Student: The target is pyridoxamine 5'-phosphate oxidase from Haloarculaceae: MKPLSDDVIATVLERNGVGVLAINGDNAPYQVPMCFGYVPDEDLFVLQMTGGETSDKKRHLQENQRVSVTVYEETEPGQRWRSVVVRGVLSECSYQDAERGFAALANNSQSVPNPISWADSPERTELTPYQLDITERGGREFDLR

The starting design is a 63-residue minibinder: NEFEELFGKPKTGKEAKELFQKLLKEVREMKKNGADSEELEEMLKEIFYYYFLYFQPPLFYNF

This is the structural model for those sequences.
């Protein structure tokens, strides 16, 4: 395995839209898969978080905003794998601040209907935009060639 | 739902992407023309709420 350059890390972040967000928890780390958008030229990393003000995720973030996100891909199936970890400070932002990142996600995301949005739900799901200020980044590659 | 009533229901990911690009272009033009910041924020909130709820992979809503 070899380390990824910053340019390749940016490529992995740009082409993917799903990562595992790790947040400090009371007893054990809290981890959840999250959609994210990334714009390399701005180093803009944004995500939407579900849950209201009383959610465990938001409570943990209020206590400690330092988080990490892991992105893993089969870059070429059966041949090449890449992983990226970013670490930094996650804070709420406006949709105007995040819109270019969410636009990048929409261009990359799967276009399958979400079962939750097709179910009869009487109440709107609360979504909050967040921006990750990346302070550390690294990646690894494994290639059978 | 309100997004489907206002903009129609896209049937493919390509249609959804095209609609989303049109809506974003419109918001960006309104910003260029001096539209109110709070109005722009509310428009973007609605656009991204419905797009991500309808077209994101379902695994992300089980926590």

Where does it sit?

Tutor: Binder helices 2 and 3 lie against the target's helical stretch from Y95 to N107. Helix 3 also reaches target loop residues between N114 and L127, and the binder's tail meets the target strand around P33 and C35. Every structure and binding effect here comes from computational prediction, with nothing measured. Each round edits the best design so far, called the template.

Student: The first round combines E41→S, F48→H and F55→I. What do the old residues touch, and what happens?

Tutor: E41 hydrogen-bonds to target Y95 and Q96, F48 rests against target Y95, E99 and F102, and F55 grazes the target loop near S111. The modelled interaction gets much weaker. The binder has no reliable placement, so there are no new contacts to read, and no single edit can take the blame.

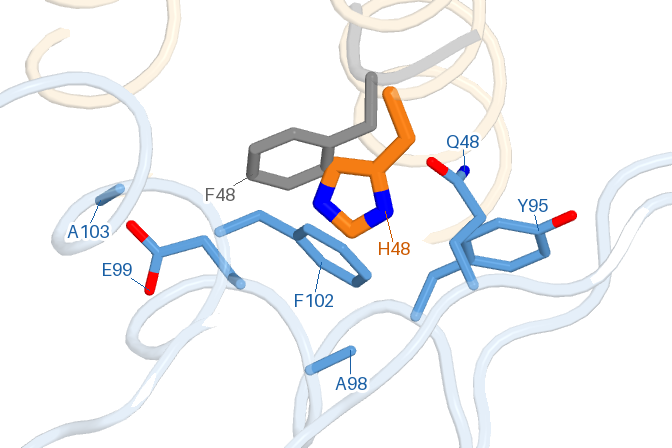
F48→H near target Y95, E99 and F102, with the old side chain gray, the new one orange and target residues blue. In every panel, a dashed line is a polar contact in that particular model; the description keeps to bonds found in a majority of the models.

Student: What about L44→H, Y49→E and F52→I?

Tutor: L44 lies against target Y95, Q96 and E99, Y49 against target R124, T125 and L127, and F52 against target Q48. Computed binding goes down. H44 keeps the same neighbours, but E49 and I52 hardly reach the target, the binder shifts, and its E46 loses a salt bridge to target R124. Removing two aromatic rings may leave this surface poorly filled.

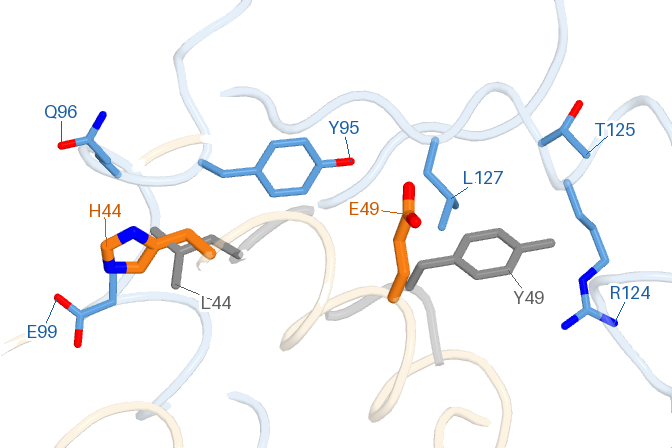
L44→H and Y49→E with target Y95, Q96, E99, R124, T125 and L127.

Student: And E4→W, S37→L and F55→Q together?

Tutor: E4 has no steady partner, S37 hydrogen-bonds to target Q96, and F55 only brushes the target. The design scores about level with the template, which stays. W4 finds no lasting contact, L37 keeps only the backbone bond, and Q55 bonds to the backbone of target S111. Gains and losses may cancel.

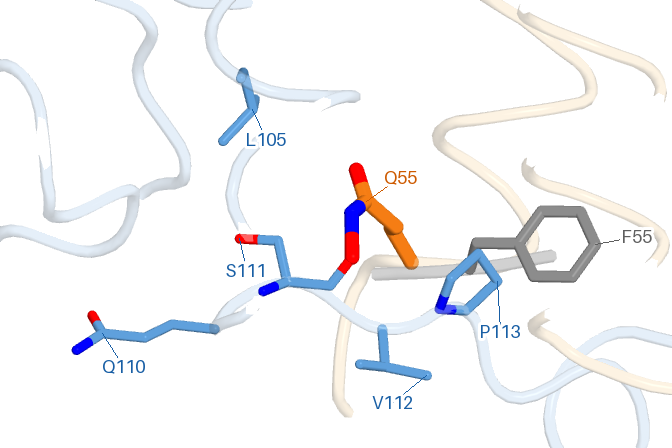
F55→Q beside target S111, V112 and P113.

Student: F52 leans on target Q48. What does F52→M do alone?

Tutor: The predicted effect is neutral, so F52 stays. Methionine touches target L127 instead, while binder Y51 loses its hydrogen bond to target A106. A flexible hydrophobic chain seems an adequate substitute for the ring.

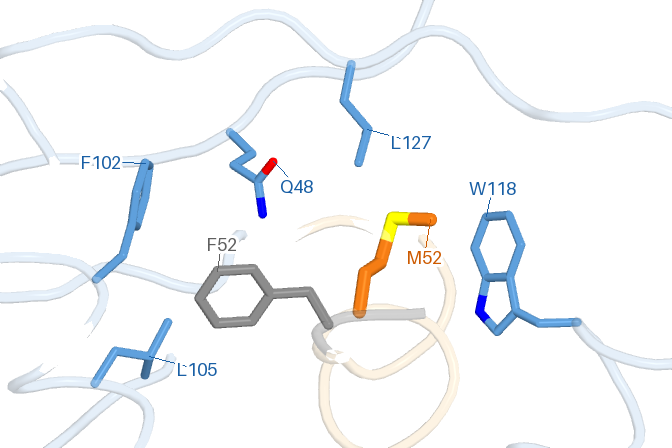
F52→M among target Q48, F102, L105 and L127.

Student: At the binder's C-terminus, F63 sits against target V32 and P33. How does F63→N fare?

Tutor: Computed binding goes up, and this becomes the template. N63 only skims those two residues, so the contacts don't explain the gain. Possibly a small polar residue suits a chain end better than a bulky hydrophobic one.

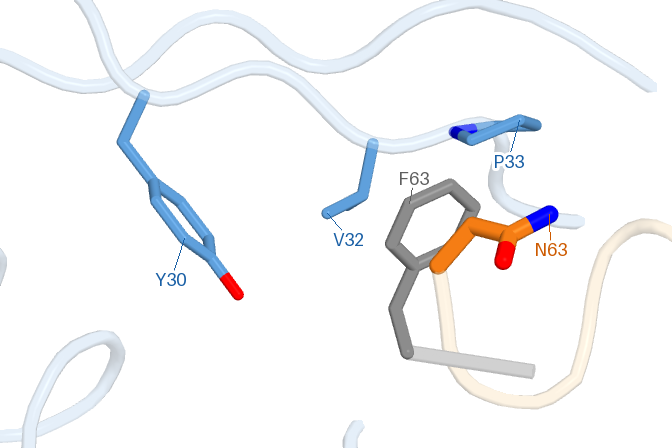
F63→N next to target Y30, V32 and P33.

Student: Q56 touches target C35, and its backbone bonds to target N114. What follows from Q56→M?

Tutor: The modelled interaction is essentially unchanged, and the edit is dropped. Methionine keeps both contacts, which suggests the glutamine amide contributes little here.

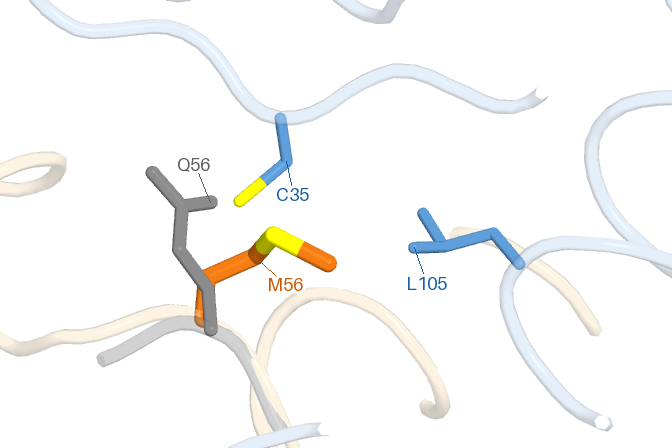
Q56→M with target C35 and L105.

Student: K45 lies along target Y95. What about K45→I?

Tutor: It scores below the template. Isoleucine still meets Y95, so no lost contact accounts for the drop. Lysine's long, flexible chain may fit beside the ring better than a short, branched one.

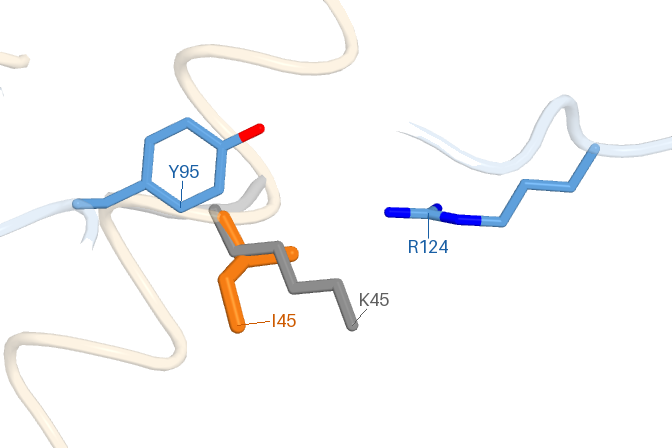
K45→I beside target Y95 and R124.

Student: And K45→D, at that same contact with target Y95?

Tutor: The predicted effect is negative, although aspartate keeps the contact and adds a salt bridge to target R124. Both replacements are shorter than lysine and less favourable in a helix, which may matter more than pairing charges. K45 stays.

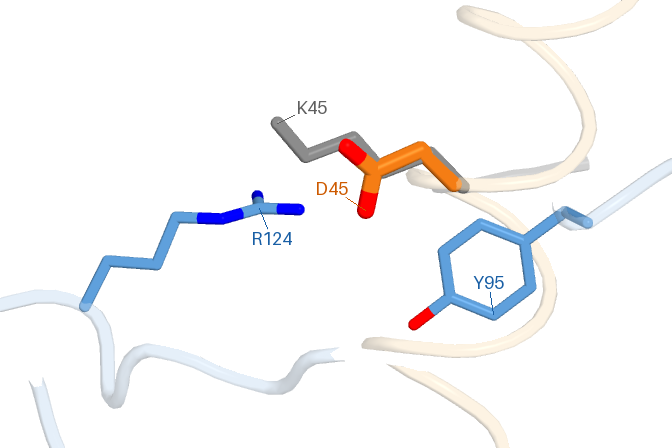
K45→D beside target Y95 and R124.

Student: E41 touches target S94 and hydrogen-bonds to the backbone of target Y95 and Q96, plus the Q96 side chain. What does E41→A do?

Tutor: Computed binding goes down sharply, and the prediction no longer settles on a position for the binder. Glutamate probably caps the start of the target helix, where backbone NH groups need partners. Alanine has nothing to offer them.

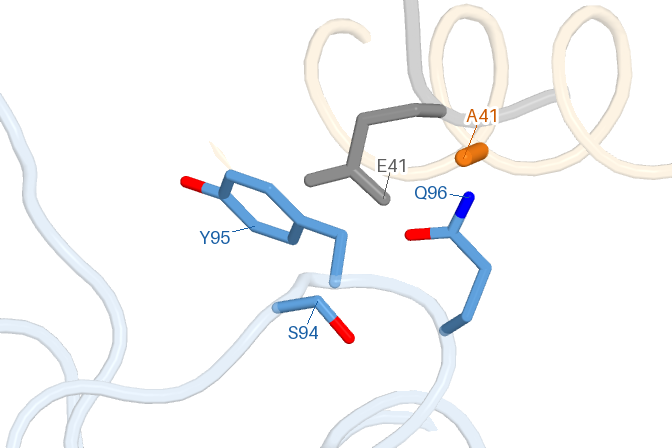
E41→A near target S94, Y95 and Q96.

Student: In this template, L53 only grazes target N114 and S117. How about L53→Y?

Tutor: The modelled interaction gets weaker. Y53 makes backbone hydrogen bonds to both and reaches target P122, so the contacts leave the loss unexplained. The ring may be awkward to accommodate against this loop.

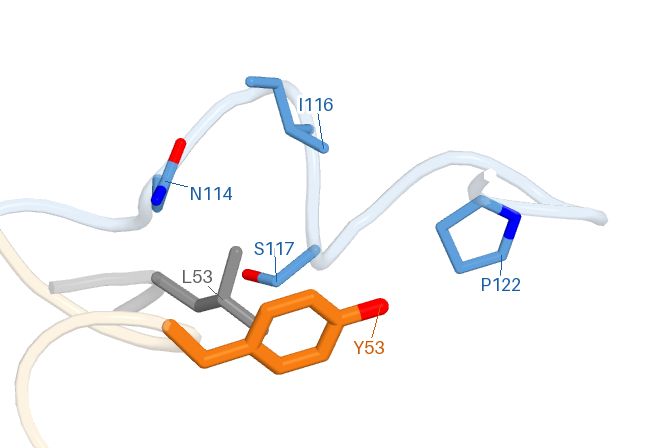
L53→Y with target N114, S117 and P122.

Student: What happens with N1→E, E46→W and Y49→K?

Tutor: N1 has no steady contact, E46 pairs with target R124, and Y49 covers target R124, T125 and L127. The combination scores below the template. E1 stays free, W46 lies on target P122 and E123, and K49 bonds to the backbone of target P122 and T125. Giving up both contacts with R124 is a plausible cost, though the edits can't be separated.

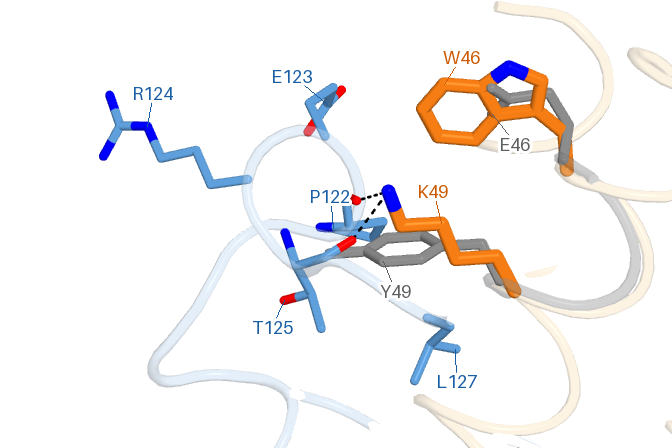
Y49→K and E46→W by target P122, E123, R124, T125 and L127.

Student: E4 makes no lasting contact with the target. Does E4→Q matter?

Tutor: Computed binding holds steady, and the template keeps E4. Glutamine finds no partner either, as expected for a position outside the interface.

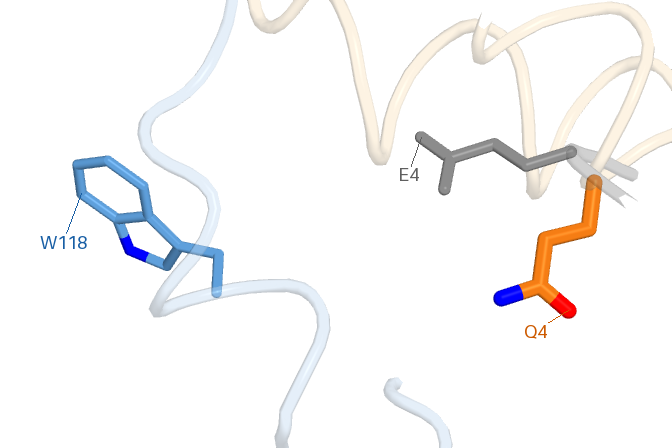
E4→Q, shown with target W118.

Student: R28 forms a salt bridge with target E99. What about R28→K?

Tutor: The predicted effect is negligible, so R28 remains. K28 has no steady contact, but binder K31 now pairs with E99 and probably compensates.

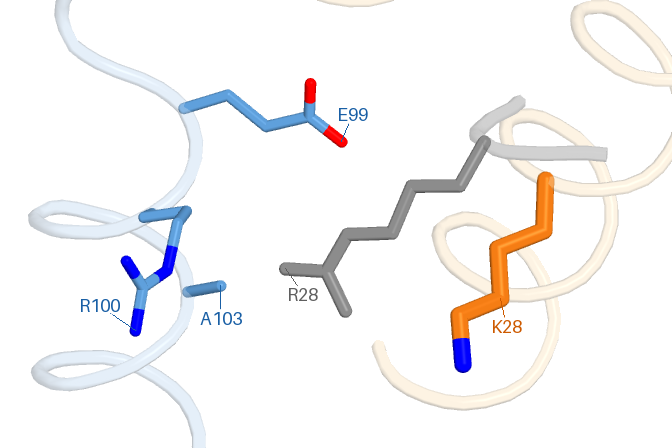
R28→K near target E99, R100 and A103.

Student: Back at E41, with its hydrogen bonds to target Y95 and Q96, what does E41→W give?

Tutor: It scores far below the template, with no dependable binding geometry. Since a large side chain fares as poorly as a small one, the likely need is for glutamate's hydrogen-bond acceptors, which bulk can't replace.

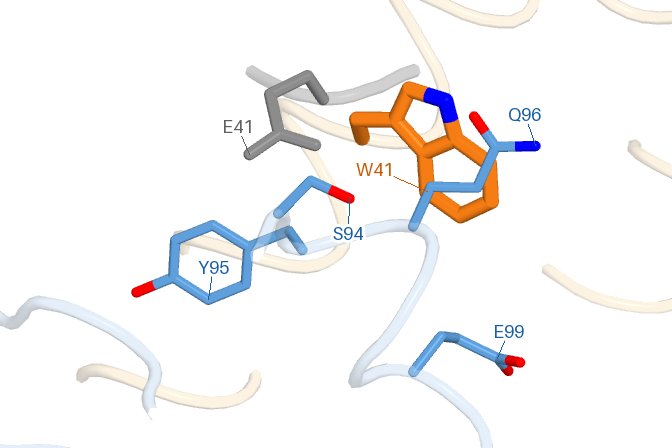
E41→W with target S94, Y95, Q96 and E99.

Student: How does the round with F48→I, L53→I and F60→L turn out?

Tutor: F48 contacts target Y95, E99 and F102, L53 skims target N114 and S117, and F60 rests on target V18 and P33. The modelled interaction gets stronger, and all three edits enter the template. I48 keeps its neighbours, I53 reaches target W118 and L127 with a backbone bond to W118, and L60 only brushes P33. Binder Q21 also gains a hydrogen bond to target A103. The aliphatic side chains may let the binder seat better, but the credit belongs to the set.

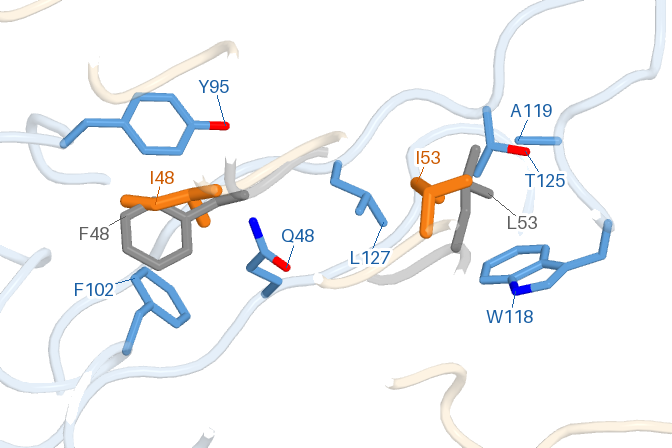
F48→I and L53→I among target Y95, F102, W118 and L127.

Student: I48 now sits against target Y95, E99 and F102. What does I48→Y do?

Tutor: Computed binding goes down. Tyrosine adds a hydrogen bond to target Q48, but binder Q21 and R28 lose their packing against target A103 and R100. The larger side chain may ease helix 2 away from the target.

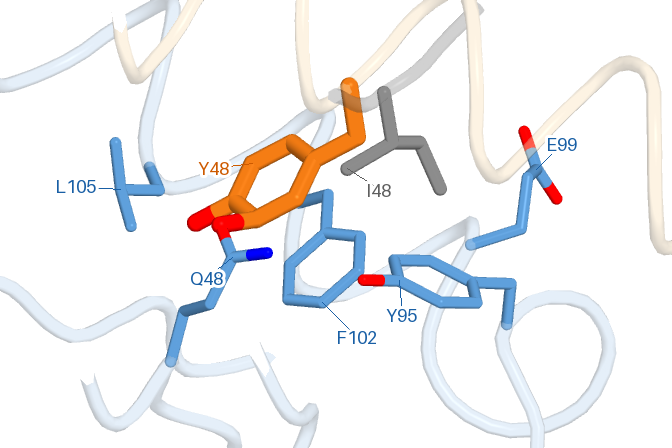
Binder edit I48→Y with target Q48, Y95, E99 and F102.

Student: E41 still bonds to target Y95 and Q96. What about E41→S by itself?

Tutor: The predicted effect is negative, though on this template the binder keeps a defined position. Serine bonds to the Q96 side chain but loses the bonds to the target backbone. It is probably too short to cap the helix.

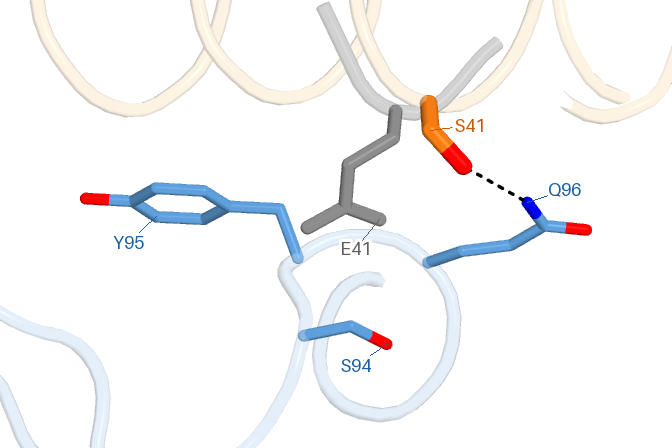
E41→S near target S94, Y95 and Q96.

Student: Q56 currently hydrogen-bonds to target S111. What comes of Q56→I?

Tutor: The modelled interaction gets much stronger, making this the template. I56 settles against target C35, binder L60 gains a backbone-to-backbone hydrogen bond with C35, and binder F52 meets target Q48. Methionine also touches C35 without a gain, albeit on an earlier template, so hydrophobicity alone seems insufficient. Isoleucine's branching may steady the tail along the target strand.

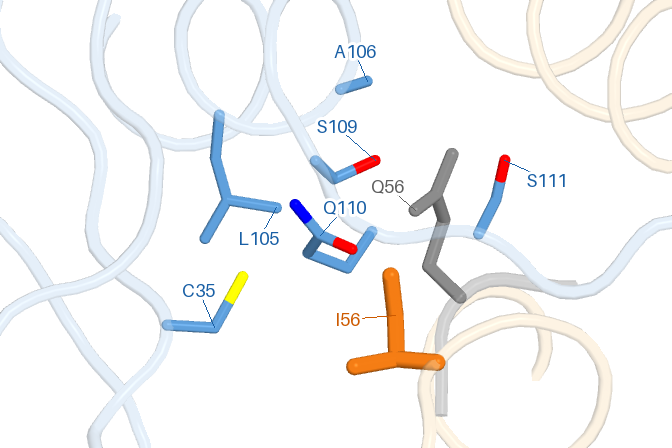
Q56→I with target C35, L105, S109 and S111.

Student: L24 rests on target A103. How does L24→E fare?

Tutor: Computed binding goes down steeply, so L24 stays. E24 still touches A103 but brings a negative charge close to target E99, and binder Q21 loses its hold on A103. Repulsion and the cost of partly burying a charge are the likely causes.

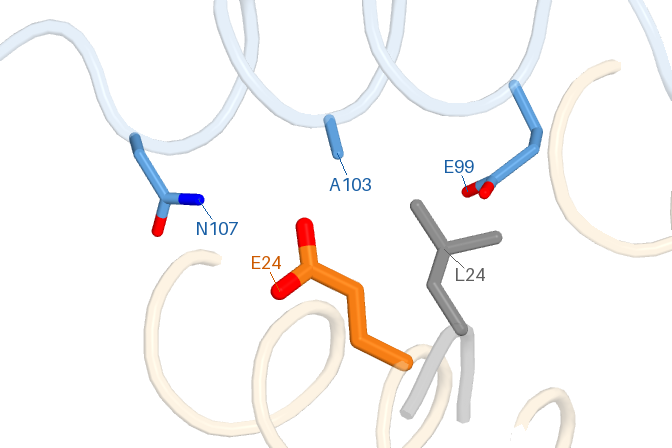
L24→E beside target E99, A103 and N107.

Student: Which design is best overall?

Tutor: The one carrying F48→I, L53→I, Q56→I, F60→L and F63→N. It scores far above the start and has a confidently predicted interface: NEFEELFGKPKTGKEAKELFQKLLKEVREMKKNGADSEELEEMLKEIIYYYFIYFIPPLLYNN

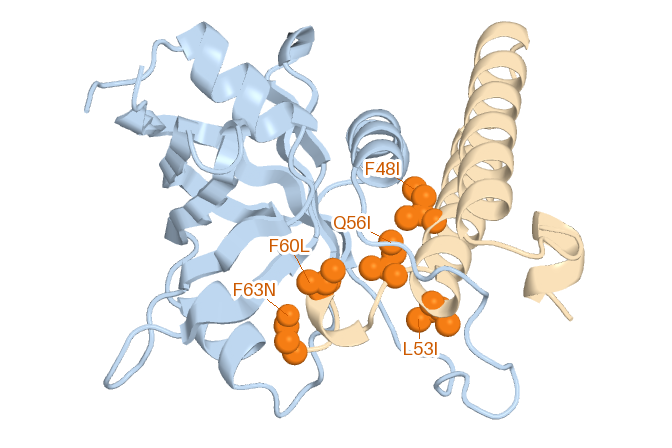
The final complex, with the target pale blue, the binder pale orange and side chains that differ from the start as orange spheres.

Student: So what does this target want from a binder?

Tutor: The predictions favor glutamate at binder position 41, bonding to the start of the target helix at Y95 and Q96. Along that helix they favor hydrophobic binder residues: L24 against target A103, L44 by target Y95, and I48 against target Y95 and F102. Lysine is preferred at binder position 45. E46 and Y49 seem worth keeping opposite target R124 and T125, though the evidence for them, as for L44, comes from combined edits. In the tail, the predictions favor isoleucine at 56 against target C35, and asparagine over phenylalanine at 63.

They argue against replacing E41, putting a negative charge at binder position 24 near target E99, shortening K45, or placing tyrosine at binder positions 48 or 53. An extra hydrogen bond or salt bridge is not enough reason to keep an edit, since several designs gain one while their computed binding goes down.